# Fitting a nanobody to a charged site on a VapC toxin

This site posed a problem of mixed chemistry. Hydrophobic side chains lay among acidic and basic ones, so a binder had to cover nonpolar surface while satisfying the charges around it. The target was a VapC family toxin from a type II toxin-antitoxin system of Myxococcia. Nothing was measured: all structures were predicted, and every effect on binding was judged from a model's assessment of the interface.

Target sequence: MKLLLDTHTLIWAATDVGRLGAEARAAIEDGTNEVLVSVVSAWEIAIKQSLGKLDLARPAEHWLPEVLRRTGFEVAELSLSSALHVRGLAWHHKDPFDRLLIAQALEQGYTIVSRDPAFEAYGVPLLRA

Starting nanobody: QVQLQESGGGLVQAGGSLRLSCTASGRTDSLSVMGWFRQAPGKEREFVATVYWKSGATDYADSVKGRFTISRDNAKNTVYLQMNSLKPEDTAVYYCAAAETTLSDSEDYFDYWGQGTQVTVSS

In silico complex, binder last:
Amino acid sequence: MKLLLDTHTLIWAATDVGRLGAEARAAIEDGTNEVLVSVVSAWEIAIKQSLGKLDLARPAEHWLPEVLRRTGFEVAELSLSSALHVRGLAWHHKDPFDRLLIAQALEQGYTIVSRDPAFEAYGVPLLRA
Amino acid sequence: QVQLQESGGGLVQAGGSLRLSCTASGRTDSLSVMGWFRQAPGKEREFVATVYWKSGATDYADSVKGRFTISRDNAKNTVYLQMNSLKPEDTAVYYCAAAETTLSDSEDYFDYWGQGTQVTVSS
């Protein structure tokens, strides 16, 4: 499977795997799965840290590359078509970062890993974190 | 573990004010955010306000912006919710909540919860 982590799941996987549900943790740790981190999550982390709304051990531009190196998680780039796909999404919730992740996952065939039940309403493959 | 203890609830007339307090105890050094949710009878619990512990940054639900103010006292491990210009619609059980890490105002991402304190606003 190609697993796209939402931003909360990424942070938990990097800092406290005990916060993940057993199924989500097993899937992330299964070497046959591709575990993907979107540039959307990098952007959200950078914004939230700059606003004082996220505590990390290091600035985002150092923290995230180190996590990627340590975990082997791969970067999923955001295409123009995925970004524009957001316009067609129903408004089940307002978070623009989550809406971009959903659009990206639908276009690329990713399974989202998230604790947020709101993702189910979009019909995207979801593994609960 | 972290324990949260609320105080300050009660009965108040519309237009009045109350100040809620929530004190955290236990392993509080891991907390990054504290805040308040509320649940009115027959409704789902909803976000009210948060304050980020180190930075002091805040978020508010639209329904309370301009009327409620969240603040913190790091020395006492306490957050406060000053509620002004209260309306009958503010009647609810108010829950203190805390998280080690969250980017969201969703209750699903808060790790620790108080028992709740009743606020009743009469017309």

Numbering ran sequentially along each chain, without an antibody scheme. All edits were made in the binder, each on the best design so far, called the parent sequence.

## CDR3 against the target's first helix

The first variant changed T to E at position 101 and Y to W at position 109. T101 had rested on target I11, while Y109 had touched target H8, W12, R115 and D116, hydrogen-bonding to the D116 backbone. It ranked lower than the starting sequence. E101 bonded to target T15, and W109 lost target D116. Either the missing hydroxyl or a charge beside nonpolar surface could have been responsible.

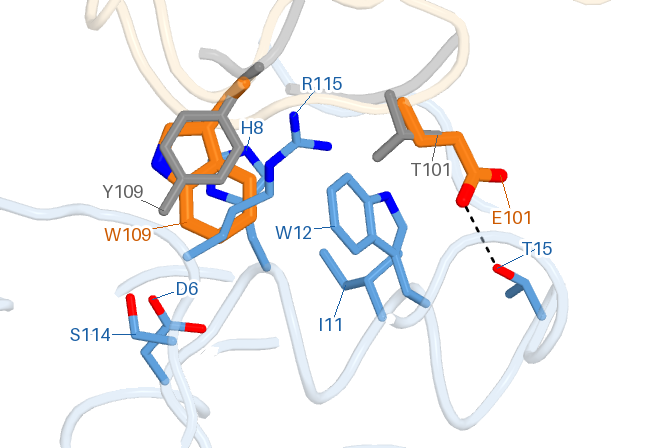
Y to W at position 109 and T to E at position 101, with old side chains gray, new ones orange and target residues, including H8, W12 and T15, blue. Only one of the repeated predictions is pictured each time, with dashes for its possible hydrogen bonds; the discussion ignores those that don't recur across predictions.

Next came T to V at position 102, which had hydrogen-bonded to target H8, and Y to N at position 109, which had spanned target H8, W12, R115 and D116. Predicted binding weakened. V102 only grazed target H8 and K53, and N109 kept just H8, suggesting that the ring, the hydroxyls or both were useful.

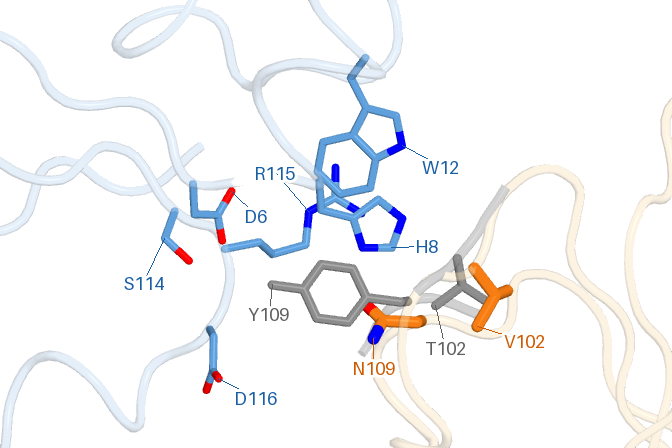
Y to N at position 109 and T to V at position 102, near target H8, W12 and D116.

L to P at position 103 was paired with D to T at position 111. L103 had nestled among target T7, H8, I11, E44, K48 and L54, its backbone bonding to H8 and K48, and D111 had formed a salt bridge with target R19. The pair ranked lower. P103 retained only target H8, I11 and L54, without backbone bonds, and T111 scarcely reached R19. Proline's lack of an amide hydrogen and the lost charge were both plausible causes.

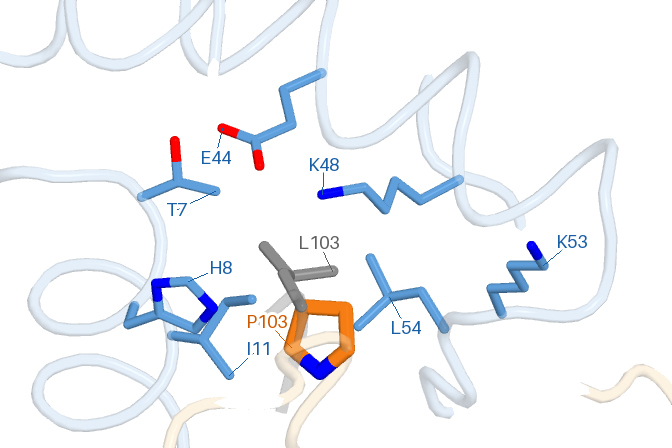
L to P at position 103, among target H8, I11, K48 and L54.

## CDR2 and the loop around target K53

In CDR2, Y to W at position 52 came with W to L at position 53. Binder Y52 had leaned on target K53, whereas binder W53 had no stable contact. This variant was predicted to bind more tightly and became the parent sequence. W52 added a hydrogen bond to the target K53 backbone, binder A57 reached target G52, and binder L53 stayed unengaged. The indole NH offered a likely explanation, although neither edit was tested alone.

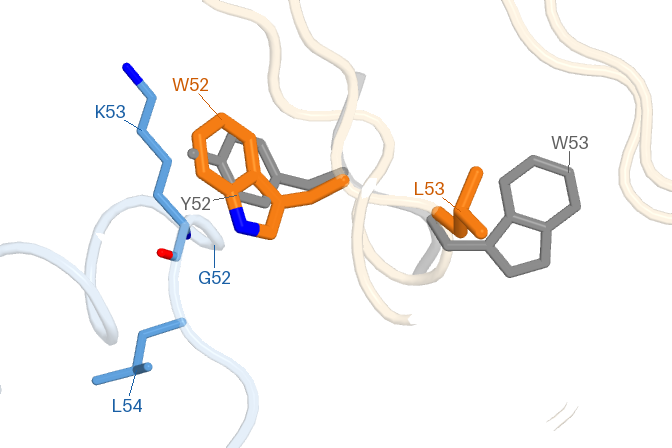
Y to W at position 52 and W to L at position 53, beside target G52, K53 and L54.

The following variant changed K to T at position 54, which had brushed target D55, and Y to F at position 109, which had bonded to the target D116 backbone. It ranked lower. T54 remained marginal, and F109 kept the ring packing without the bond, pointing to a role for the tyrosine hydroxyl.

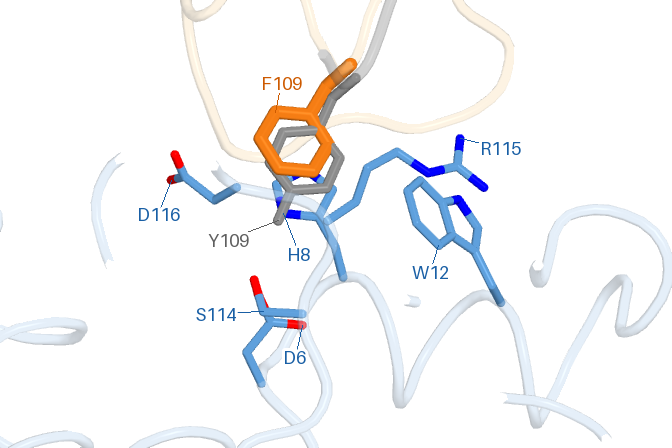
Y to F at position 109, near target H8, W12, R115 and D116.

W to G at position 52 was combined with D to N at position 108. W52 had lain against target K53, and D108 had skimmed target R115 and P117. Binding was predicted to be far weaker. The binder could not be placed reliably, so new contacts were unknown, but removal of the large ring seemed the likelier cause.

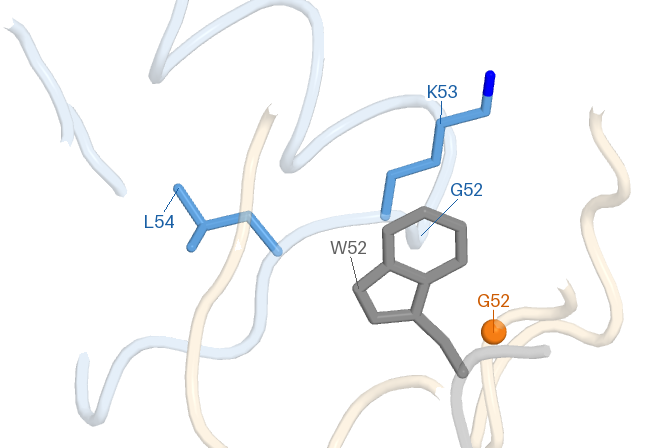
W to G at position 52, with target G52, K53 and L54.

Another variant made W to D at position 52, again at the target K53 contact, and T to I at position 101, which had lightly touched target I11, W12 and their neighbours. It ranked far lower. No trustworthy binding arrangement emerged, hinting that an acid near the lysine could not substitute for an aromatic face, though I101 may have contributed.

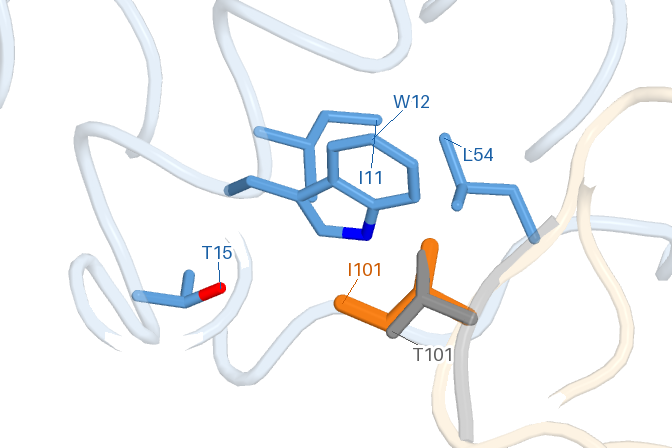
T to I at position 101, with target I11, W12, T15 and L54.

S to N at position 32, in CDR1, accompanied A to T at position 57. S32 had contacted target D55, and A57 target G52 and K53. The result ranked lower. Those contacts persisted and T57 even added a bond to the target L51 backbone, so the contacts did not explain the decline.

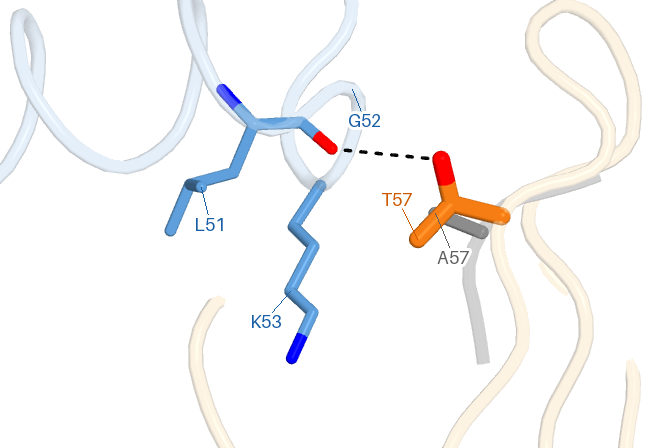
A to T at position 57, beside target L51, G52 and K53.

S to L at position 55 and D to Q at position 59 followed. Binder S55 had hydrogen-bonded to the target G52 backbone, and D59 had formed a salt bridge with target K53. Predicted binding fell sharply. L55 touched G52 without bonding and Q59 hardly reached K53, so one or both polar links probably helped hold this loop.

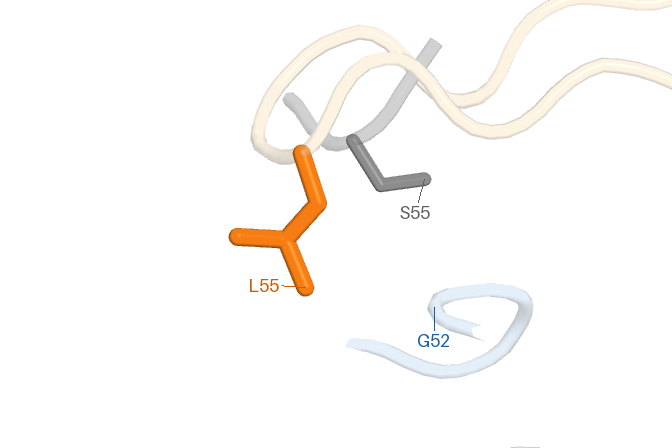
S to L at position 55, against target G52.

## The CDR3 tip and the edge near target D116

V to A at position 33 and S to N at position 106 altered residues that had made no lasting target contact. The variant ranked higher, and both edits entered the parent sequence. A33 remained out of contact, while N106 hydrogen-bonded to target D116. The longer amide's reach may have helped, although contacts also shifted elsewhere, with binder T102 losing its bond to target H8.

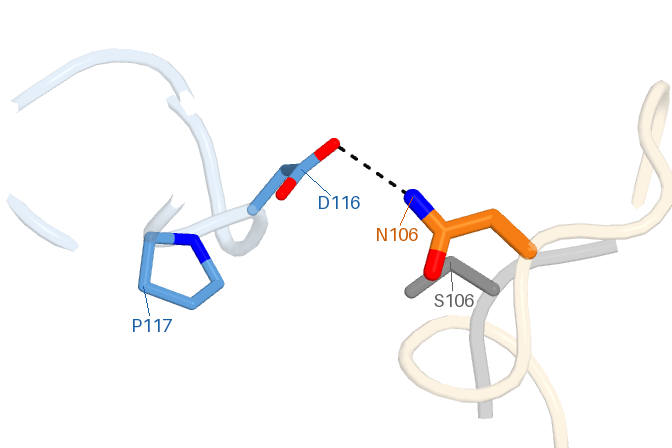
S to N at position 106, near target D116 and P117.

S to P at position 55 was tried with L to V at position 103. S55 had bonded to target G52, and L103 had occupied the pocket around target H8 and K48. This combination was predicted to bind far more weakly. P55 lost the hydrogen bond, and V103 kept its backbone bonds but missed target T7 and I11. Either loss could have mattered.

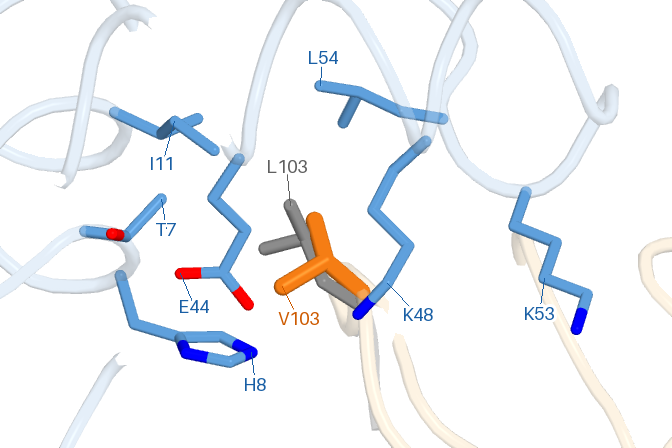
L to V at position 103, among target T7, H8, I11 and K48.

L to P at position 103, the pocket residue, was then joined by D to T at position 108, whose acid had sat near target D116. The rank was essentially unchanged. P103 had no stable contact, T108 touched target R115, and binder S32 bonded to target D55. A shifted pose with less charge repulsion may have offset the vacated pocket. The parent sequence was kept.

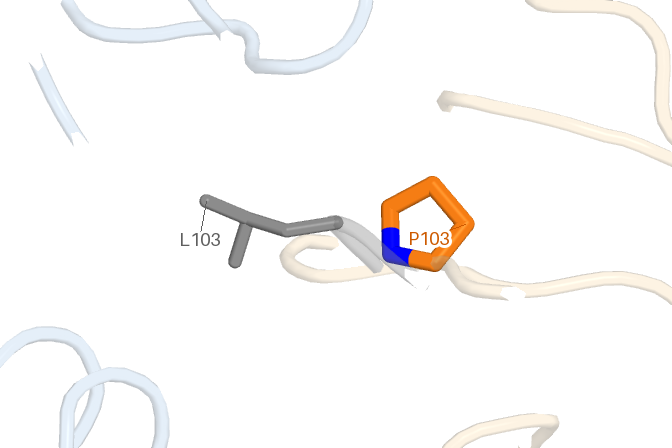
L to P at position 103, with the old binder laid onto the new pose and no target residue close enough to draw.

L to Y at position 103 came with S to L at position 104, replacing the pocket leucine and a serine that had grazed target H8. The variant ranked far lower. Y103 packed in the pocket and bonded to target E44 but lacked the backbone bonds, L104 found no steady partner, and binder N106 lost target D116. The added bulk may have displaced the loop.

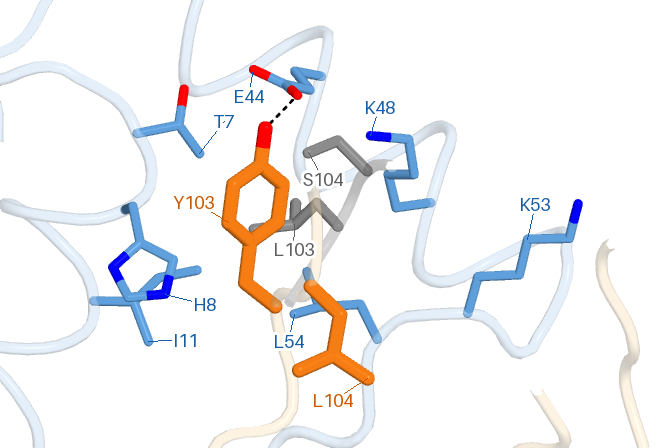
L to Y at position 103 and S to L at position 104, near target H8, E44 and K48.

D to N at position 105 and D to N at position 108 were made together. D105 had no consistent contact, and D108 had faced the like charge of target D116. Tighter binding was predicted, and this became the parent sequence. N105 stayed free, while N108 lay against D116 and hydrogen-bonded to it. Binder T102 regained its bond to target H8, and binder L103 reached target I45. Replacing repulsion with a hydrogen bond probably helped, though the reduced negative charge overall could also have counted.

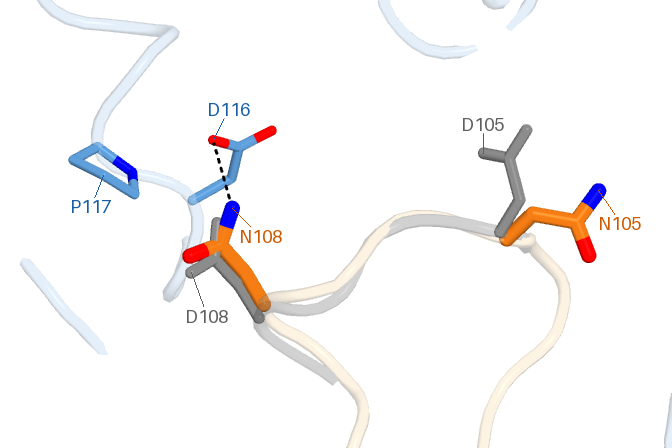
D to N at positions 108 and 105, near target D116 and P117.

## Packing and polar contacts across both binder loops

L to F at position 103 was coupled with Y to L at position 109. L103 had filled the pocket, and Y109 by now bonded to target D6 and S114 while covering H8 and W12. The pair ranked far lower. F103 kept the backbone bonds but missed target I45, and L109 packed without hydrogen bonds. Hydrophobic contact alone seemed insufficient.

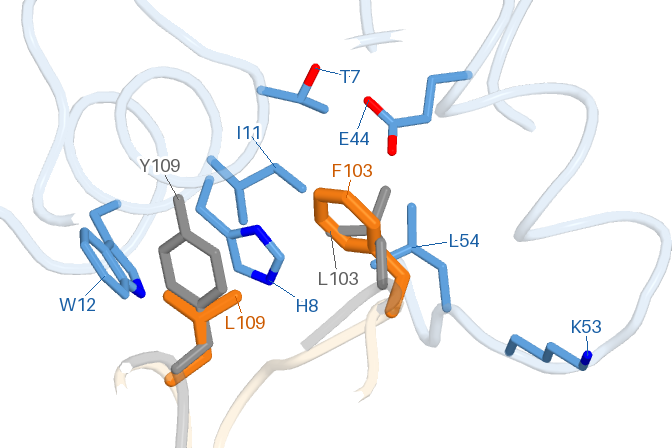
L to F at position 103 and Y to L at position 109, with target H8, I11 and W12.

E to D at position 100 went with Y to S at position 109. E100 had bridged to target R19 while lying near acidic target D16, and Y109 had engaged target D6, H8, W12 and S114. Weaker binding was predicted. D100 only brushed R19 and S109 retained just H8, so both replacements were probably too short.

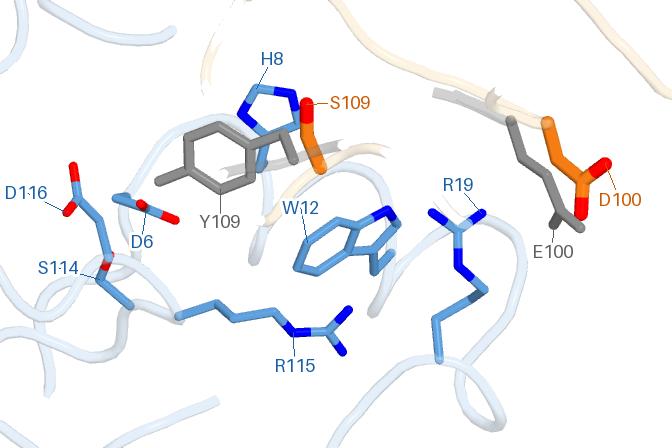
Y to S at position 109 and E to D at position 100, with target D6, W12, R19 and S114.

W to Y at position 52 and N to S at position 106 restored starting residues where the parent sequence had bonded to the target K53 backbone and target D116. The variant ranked lower. Both bonds disappeared, although Y52 still lay against K53, supporting a contribution from at least one of them.

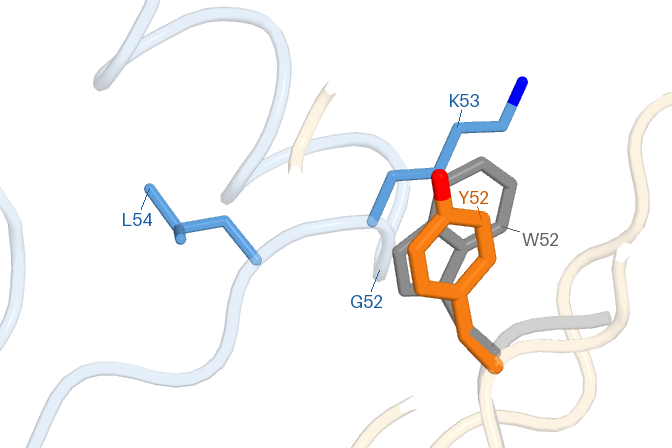
W to Y at position 52, beside target G52, K53 and L54.

S to R at position 55, which had bonded to target G52, was combined with L to Y at position 103 in the pocket. It was predicted to bind more weakly. R55 bonded to the target Q49 backbone instead, and Y103 bonded to target H8 and K48 but missed I45. The new bonds apparently did not make up for the fit of the smaller residues.

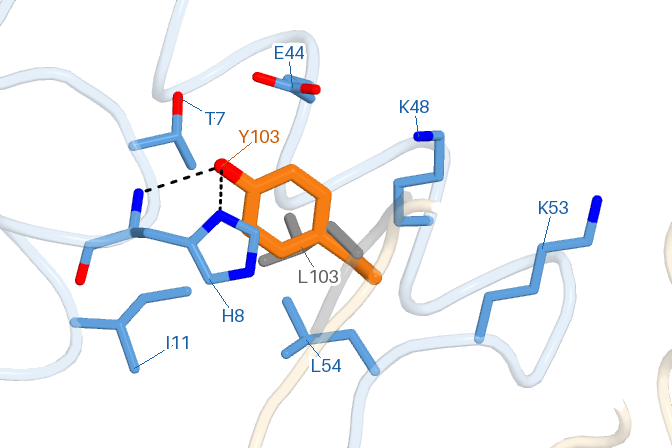
L to Y at position 103, among target H8, I11, E44 and K48.

## The whole interface

The best design carried Y to W at position 52, W to L at position 53, V to A at position 33, S to N at position 106, and D to N at positions 105 and 108. It ranked far higher than the start, and its interface was predicted with confidence.

Final nanobody: QVQLQESGGGLVQAGGSLRLSCTASGRTDSLSAMGWFRQAPGKEREFVATVWLKSGATDYADSVKGRFTISRDNAKNTVYLQMNSLKPEDTAVYYCAAAETTLSNNENYFDYWGQGTQVTVSS

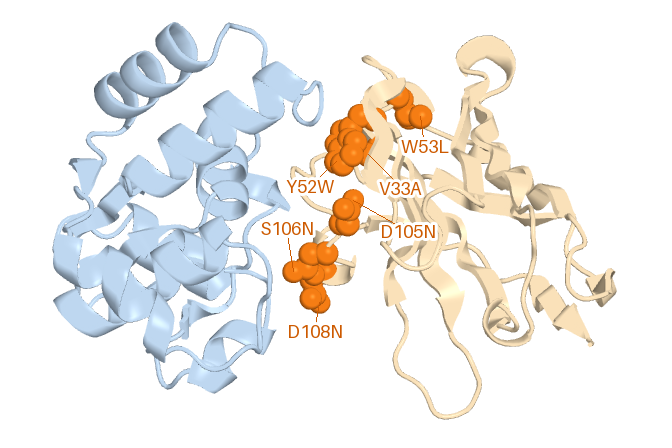
The final complex, with the target pale blue, the binder pale orange and side chains that differ from the start as orange spheres.

In CDR2, the predictions favored tryptophan at position 52, serine at 55, alanine at 57 and an acid at 59, together holding target G52 and K53. In CDR3, they favored leucine at 103 for the pocket and tyrosine at 109 for both ring and hydroxyl. Neutral amides at 106 and 108 suited target D116, threonine at 102 suited target H8, and glutamate at 100 and aspartate at 111 paired with target R19.

Because edits came in pairs, these individual preferences remained inferences. The predictions generally argued against removing the ring at position 52, enlarging 55, putting aromatic bulk at 103, replacing the tyrosine at 109, breaking the salt bridges or leaving an acid beside target D116.